The target is the resolvase/invertase-type recombinase catalytic domain-containing protein of Nocardia cyriacigeorgica.

Target sequence: MIPSHFENSILHTHPNPPSAARLPRPHAIGYLRADRTTNPGFTHARLRLLAIAHGYHLTHILTVPGQDPTTDLLRLLRTLTPDTEAILTPDPTHLTDRQTHVLRTFCALHTGGDLHPRVHIAR

Starting nanobody, numbered sequentially: EVQLVESGGGLVQAGDSLRLSCTASGRTSSIFAMAWFRQAPGKEREFVSVIVLVNGLTDYADSVRGRFSISADSAKNTVYLQMNSLKPEDTAVYYCAVSNSRSFNLLFSSGGYDHWGQGTQVTVSS

Predicted structure:
Amino acid sequence: MIPSHFENSILHTHPNPPSAARLPRPHAIGYLRADRTTNPGFTHARLRLLAIAHGYHLTHILTVPGQDPTTDLLRLLRTLTPDTEAILTPDPTHLTDRQTHVLRTFCALHTGGDLHPRVHIAR
Amino acid sequence: EVQLVESGGGLVQAGDSLRLSCTASGRTSSIFAMAWFRQAPGKEREFVSVIVLVNGLTDYADSVRGRFSISADSAKNTVYLQMNSLKPEDTAVYYCAVSNSRSFNLLFSSGGYDHWGQGTQVTVSS
């Protein structure tokens, strides 16, 4: 005796297209300044939630001293890979205006809830 | 196609300075970064310095940091390498290179560069 379900016998194999949740997520790096971070555990949790909210795979979180903006920027830039789509910070105070300008030539920025898209380079 | 012409190499004594230049011509509108590499006899080509043209960001190999300075004249599609306090270990063929890559990490290896100059010899005698 072979049980059959009426709906199963009618439905041919229509492979569902992969949902966006099943495709590889774009990569992001978390970035924060130690001198702007009073509770690292809480701040790391906020960055993970930010990544989830925007659909990123958070590869790691880079914490910098915050005293030398140029050195901090170069450390972050050297961690970027071709797969890095965005930098996530807890809020705008973790980046200077200069750092924001430079980083946007490479990837998008999420400073808390604000999105700063990658800049199209024209000369 | 992009063409690169280096100049400024030569023979100098330890402690001297040299200034290299490299001019890009042809289809230059897509150039993101310009860099200097060098290759000593029997060694691999190594990164020296890079400048990102759109924002002026620069970086250097540790062996030259503080002695060498890269700059660009974007109107002339020309990059310069000021080499101060030269040492015998700076002896090499210096190559100019250009990259269209927007991945900063790739700019420190030769594989990140799309076009290369013919090179200019720098010789530093002790």

All structures and binding changes here were computed by a model, not measured.

The first mutant changed the binder's Ile31 to Thr in CDR1 and Phe104 to Val in CDR3. Neither had definable contacts, since the starting design could not be placed reliably on the target. Predicted affinity decreased, and the start remained the reference, the best design so far. The mutant was also unplaced, so contacts offered no explanation.

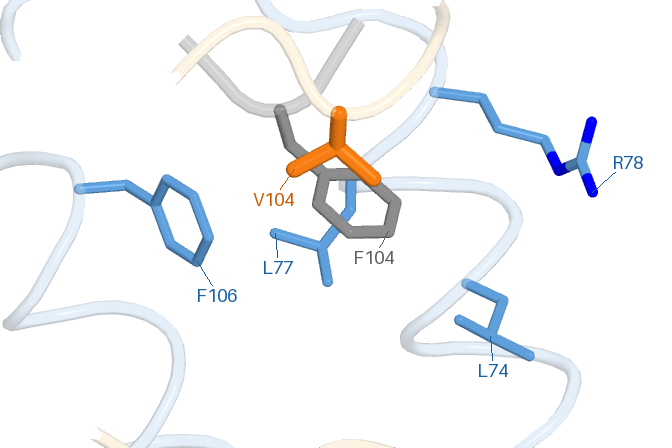
Phe104 to Val near target Leu74, Leu77, Arg78 and Phe106, with the old side chain gray, the new one orange and target residues blue. Only one of the repeated predictions is pictured each time, with dashes for its possible hydrogen bonds; only those that persist from model to model count as bonds in the text.

Ser29 to Thr and Phe32 to Met in CDR1 came next, with Phe104 to Leu, again at positions without known contacts. The set was predicted to weaken binding and was dropped. Its placement stayed uncertain, leaving the cause open.

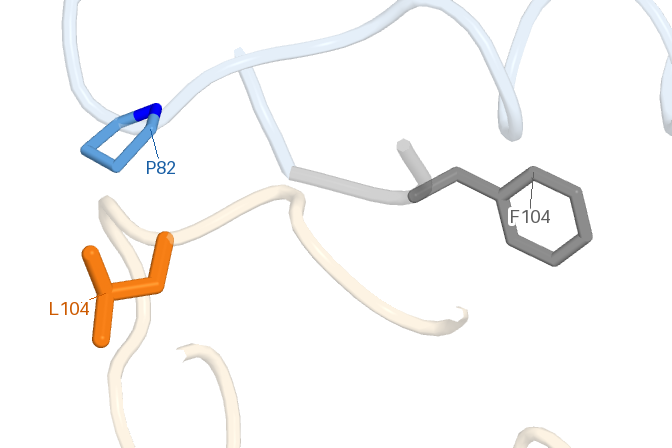
Phe104 to Leu near target Pro82, with the old binder laid onto the new pose.

Asn55 to Asp in CDR2 and Leu106 to Arg in CDR3 put charges at two more positions with undefined partners. This was predicted to diminish binding. No credible complex emerged to show why, and the start was retained.

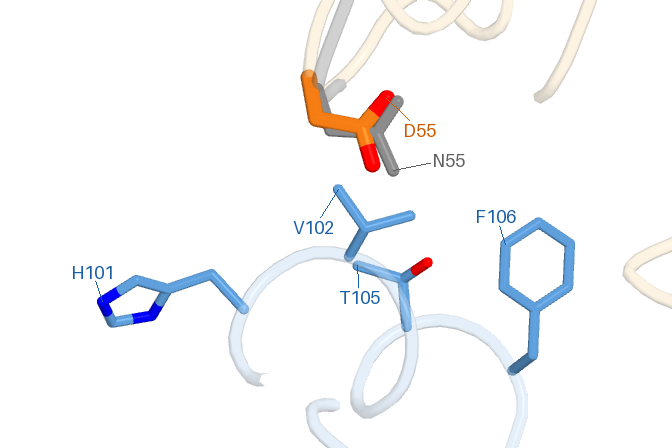
Asn55 to Asp near target His101, Val102, Thr105 and Phe106.

Still on the unplaced start, Val52 to Ile in CDR2 was combined with Ser103 to Ala and Asn105 to Ala in CDR3. Predicted affinity increased sharply, and this mutant became the reference. It had a well-defined pose: Ile52 lay against target Phe106, Ala103 against target Thr81 and Pro82, and Ala105 formed a backbone-to-backbone hydrogen bond with target Leu80. Small nonpolar side chains may have let CDR3 approach this target loop closely enough to pair main chains, although no mutation was tested alone.

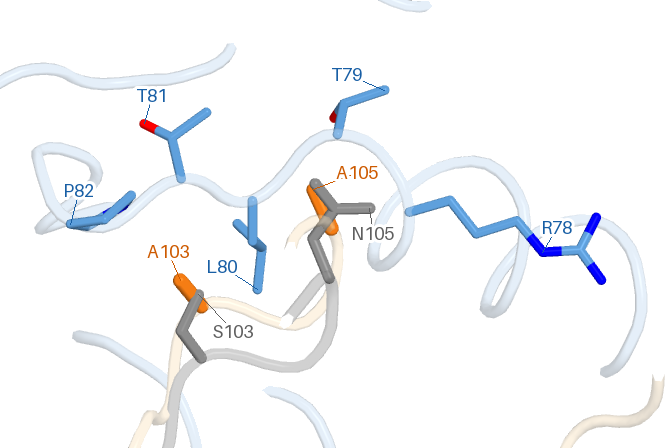
Asn105 to Ala and Ser103 to Ala beside target Arg78, Thr79, Leu80, Thr81 and Pro82.

Two CDR3 mutations followed, Arg102 to Ala and Leu106 to Phe. Arg102 had hydrogen-bonded to the backbone of target Phe106 and leaned on target Arg118 despite their like charges, while Leu106 had touched target Pro82. The pair was predicted to weaken binding greatly and was discarded. The defined pose disappeared, perhaps because alanine lacked arginine's reach or because the ring crowded Pro82.

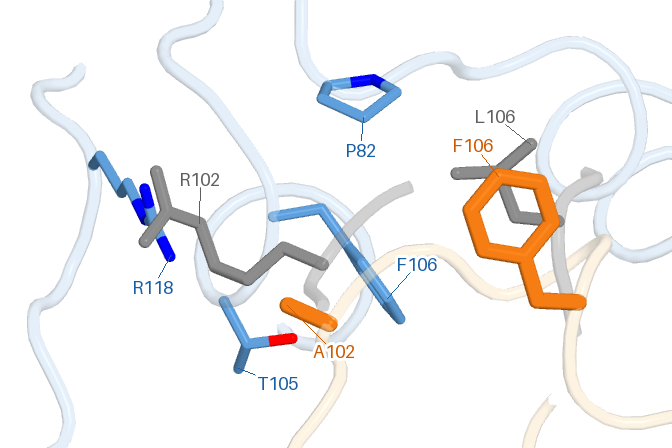
Arg102 to Ala and Leu106 to Phe with target Pro82, Thr105, Phe106 and Arg118.

Phe108 to Val, alone, shrank a CDR3 side chain that had rested on target Arg78. It was predicted to boost binding substantially and joined the reference. Val108 only grazed Arg78, but the backbone of framework Tyr60 now hydrogen-bonded to that arginine, and binder Leu57 reached target Val102. Binder Arg102 gave up its bond to target Phe106, and binder Phe104 its contact with target Leu74. Removing the ring probably made room for the binder to settle differently around Arg78.

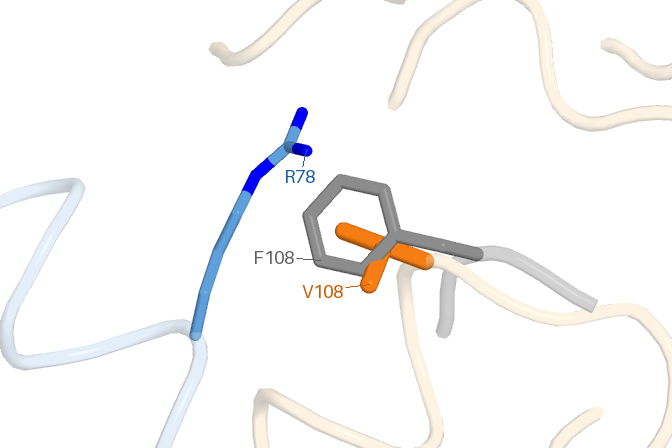
Phe108 to Val beside target Arg78.

The next mutant carried Ile31 to Gln, Asn55 to Phe and Ala103 to Asn. Ile31 had bonded through its backbone to target Arg123, Asn55 had hydrogen-bonded to target Thr105, and Ala103 had sat against target Thr81 and Pro82. Predicted affinity fell steeply, so none was kept. Gln31 had no lasting partner, and Asn103 touched only Pro82. Phe55 made a backbone bond to target Arg98 and covered His101, Val102 and Thr105, but could not hydrogen-bond through its ring. Binder Leu57 exchanged target Leu77, Val102 and Phe106 for Leu73. The scattered losses apparently outweighed the new packing.

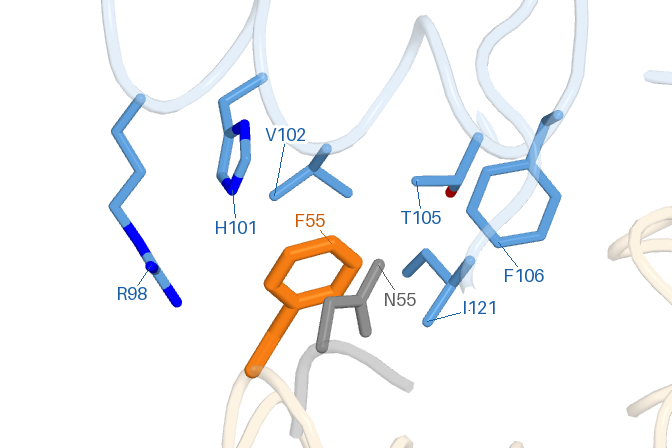
Asn55 to Phe among target Arg98, His101, Val102, Thr105, Phe106 and Ile121.

Phe104 to Ile was tested by itself. The phenylalanine had nestled among target Leu77, Arg78 and Phe106 while pairing its backbone with target Leu80. A large decrease in predicted affinity followed, and the reference stood. The binder could no longer be placed reliably, suggesting that a shorter, branched side chain could not fill the space occupied by the flat ring.

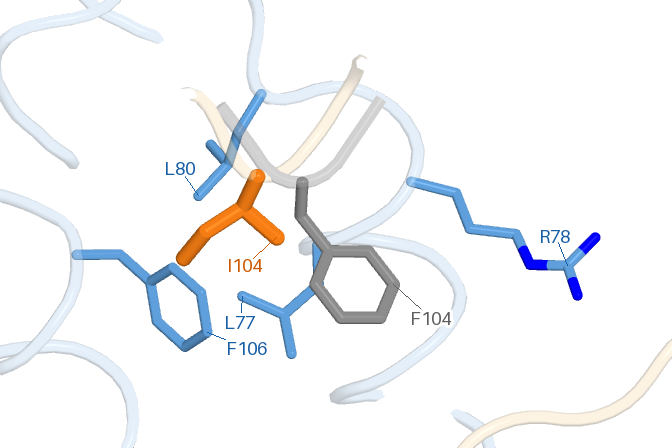
Phe104 to Ile with target Leu77, Arg78, Leu80 and Phe106, the mutant laid onto the earlier design's pose.

Phe104 to Trp enlarged that same ring, alongside Thr28 to Asp in CDR1, where the threonine's backbone had bonded to target Arg123. Together they were predicted to diminish binding markedly and were set aside. Asp28 had no stable contact, and binder Ile31 also let go of Arg123. Trp104 kept the ring's partners and added target Leu74, but lost the backbone bond to Leu80. Binder Phe32 and Asn55 gained packing, while Leu57 left target Val102 and Phe106. The larger ring may have pushed CDR3 away from the target loop.

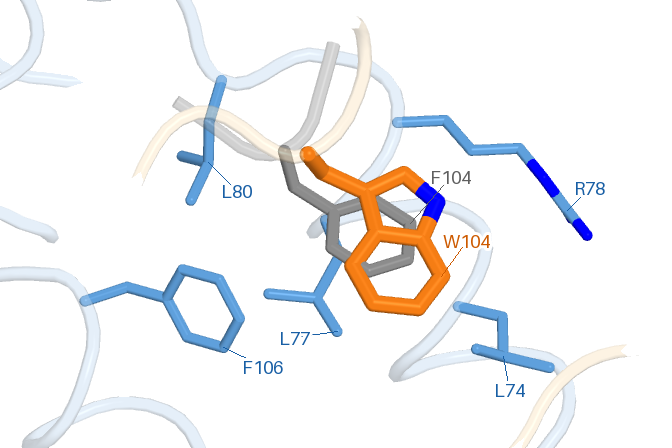
Phe104 to Trp with target Leu74, Leu77, Arg78, Leu80 and Phe106.

Phe104 to Trp was then paired with Leu106 to Val, altering both the ring beside target Leu77 and the leucine on target Pro82. This combination was predicted to weaken binding severely and was rejected. No dependable pose remained, so the effects of added bulk and shortened reach could not be separated.

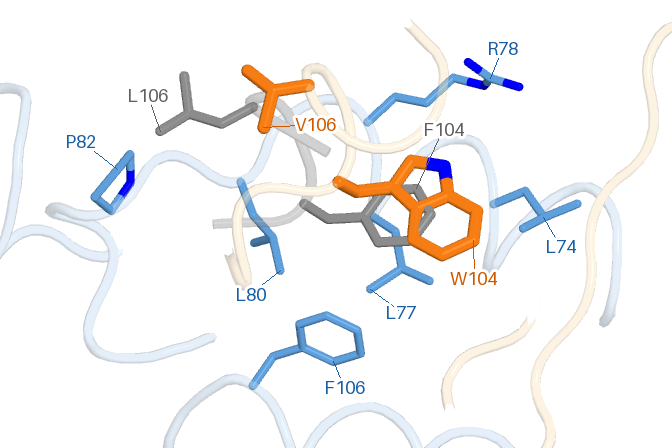
Phe104 to Trp and Leu106 to Val with target Leu74, Leu77, Arg78, Leu80, Pro82 and Phe106.

Another mutant joined Phe104 to Trp with Ala103 to Val, at the position that had touched target Thr81 and Pro82. Predicted affinity decreased greatly, leaving the reference unchanged. Val103 retained only Pro82, and Trp104 again reached target Leu74 without bonding to Leu80. Binder Asn55 gained target Val102, but Tyr60 lost its bond to target Arg78, and Leu57 left target Leu77 and Phe106. This stretch of CDR3 seemed to have little room for larger residues, though tryptophan was never tried alone.

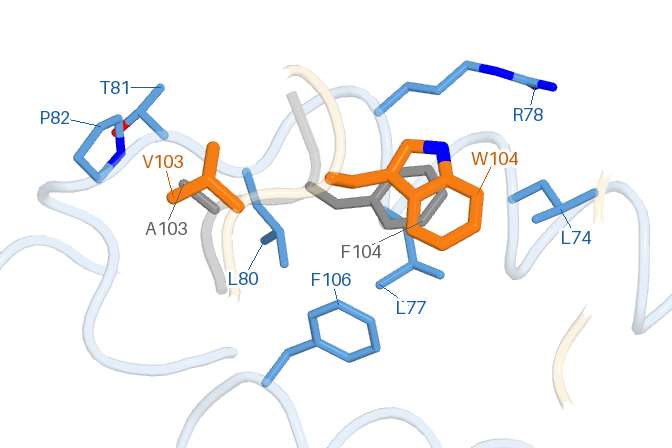
Phe104 to Trp and Ala103 to Val with target Leu74, Leu77, Arg78, Leu80, Thr81, Pro82 and Phe106.

In CDR2, Asp59 to Trp replaced a residue that had touched target Leu74 and formed a salt bridge with target Arg78. The single mutation was predicted to diminish binding strongly and was not adopted. The binder shifted, putting Trp59 on target Val102 and Phe106. Binder Leu57 and Arg102 found new contacts, but Ile31, Ile52 and Leu57 lost old ones. The salt bridge had probably helped fix the binder's orientation, which a large uncharged ring could not do.

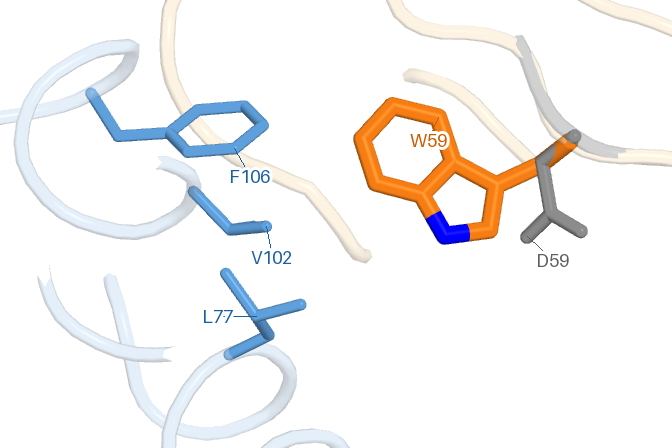
Asp59 to Trp with target Leu77, Val102 and Phe106, the old binder laid onto the new pose.

Asp59 to Phe came with Thr58 to Val and Leu106 to Pro. Beside the salt-bridging aspartate, Thr58 had just brushed target Leu74, while Leu106 had lain on target Pro82. Binding was predicted to be far weaker, and the reference held. The pose moved, with Phe59 on target Leu77 and Phe106 and neither Val58 nor Pro106 in sustained contact. Binder Ile52 slid from target Phe106 to Thr105. Losing the charge plausibly contributed, and proline may also have distorted CDR3.

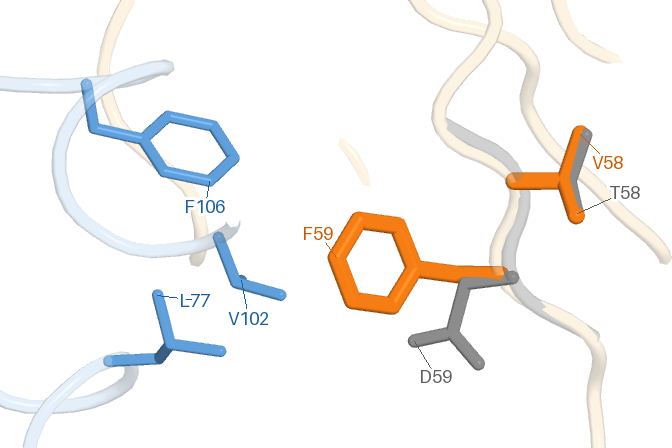
Asp59 to Phe and Thr58 to Val with target Leu77, Val102 and Phe106, the old binder laid onto the new pose.

Leu57 to Val and Asp59 to Ile changed both the Arg78 partner and a CDR2 leucine that had spanned target Leu74, Leu77, Val102 and Phe106. Predicted affinity dropped heavily, and neither was carried forward. In a displaced pose, Val57 touched only target Val102 and Ile59 only target Phe106. Contacts formed elsewhere, but binder Tyr60 released Arg78. Hydrophobic packing again seemed a poor substitute for the charge pair, with the shorter valine a possible added cost.

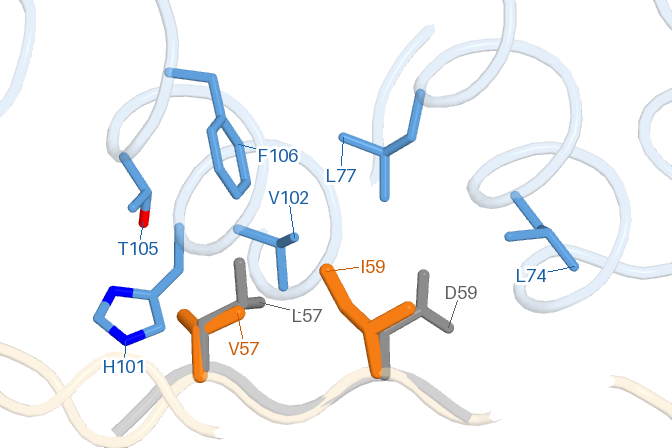
Leu57 to Val and Asp59 to Ile with target Leu74, Leu77, His101, Val102, Thr105 and Phe106, the old binder laid onto the new pose.

Asp59 to Thr put a small polar residue opposite target Arg78, together with Thr28 to Ser at the backbone contact with target Arg123. The mutant was predicted to weaken binding considerably and was abandoned. It had no reliable placement. Although the serine could have contributed, the result suggested that position 59 needed charge as well as polarity.

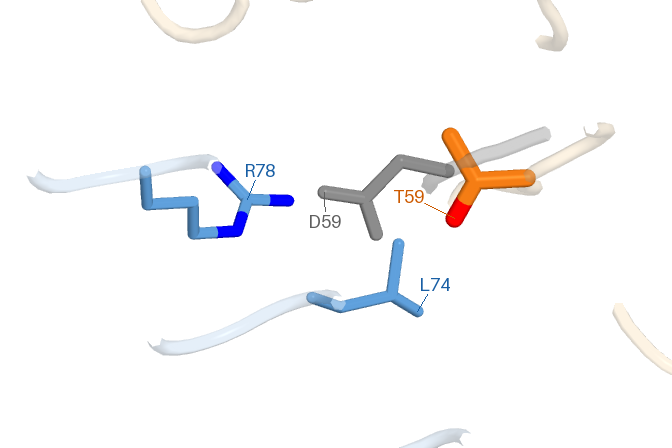
Asp59 to Thr near target Leu74 and Arg78.

Asn55 to His was combined with Ser101 to Thr in CDR3. Asn55 had hydrogen-bonded to target Thr105, whereas Ser101 had no consistent partner. Predicted affinity increased, and the mutant became the reference. His55 preserved the Thr105 bond, packed against target Val102 and Thr105, and bonded through its backbone to target Arg98. Thr101 stayed off the target. Binder Phe32 gained target Thr105 and Arg102 gained target Phe106, while Leu57 left target Leu77 and Val102. Histidine may have supplied packing like phenylalanine's without sacrificing the hydrogen bond, but an indirect effect of Thr101 could not be excluded.

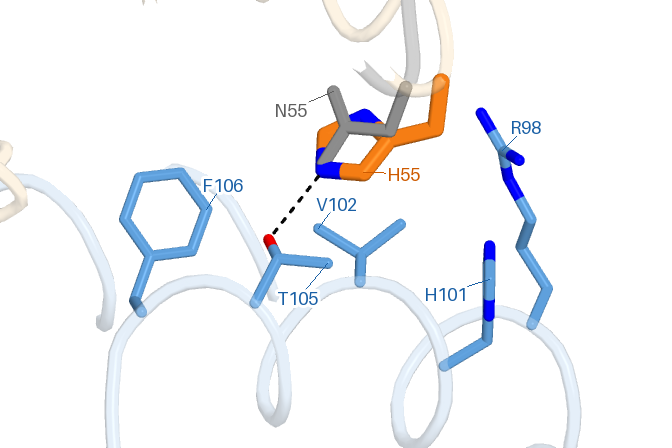
Asn55 to His with target Arg98, His101, Val102, Thr105 and Phe106.

This was the best design overall, with a confidently modelled interface and far higher predicted affinity than the start. It carried Val52 to Ile, Asn55 to His, Ser101 to Thr, Ser103 to Ala, Asn105 to Ala and Phe108 to Val.

Final sequence: EVQLVESGGGLVQAGDSLRLSCTASGRTSSIFAMAWFRQAPGKEREFVSVIILVHGLTDYADSVRGRFSISADSAKNTVYLQMNSLKPEDTAVYYCAVSNTRAFALLVSSGGYDHWGQGTQVTVSS

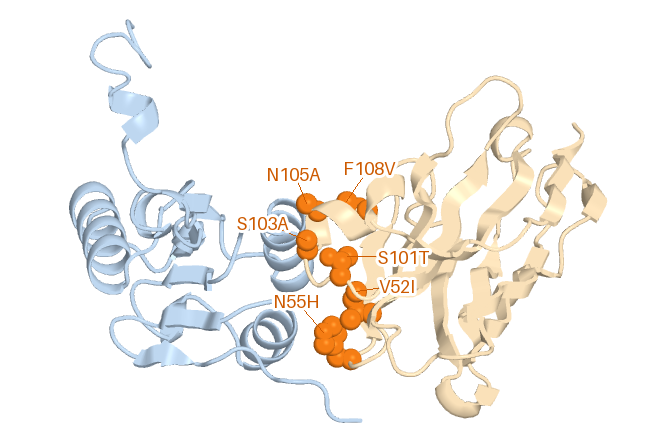
The whole final complex, with the target pale blue, the binder pale orange and side chains that differ from the start as orange spheres.

The predictions favored a binder that covered the hydrophobic faces of the target's helices and anchored itself with polar contacts. The clearest single-mutation evidence supported phenylalanine at binder position 104, among target Leu77, Arg78 and Phe106; aspartate at 59, paired with Arg78; and a small residue such as valine at 108. In the favored designs, alanines at 103 and 105 accompanied backbone pairing with target Leu80, and binder Leu106 rested on target Pro82. Binder Phe32, Ile52, Val54 and Leu57 supplied further hydrophobic cover over target Leu74, Phe106 and Ile121. With less direct support, position 55 favored a ring able to hydrogen-bond to target Thr105, and binder Arg102 appeared worth keeping despite nearby target Arg118.

The predictions argued against neutralizing Asp59, replacing Phe104 with either aliphatic residues or tryptophan, and enlarging Ala103, though several of these were tested only in combination. Extra hydrophobic contact was not favored when it cost the Arg78 salt bridge or the backbone pairing with Leu80.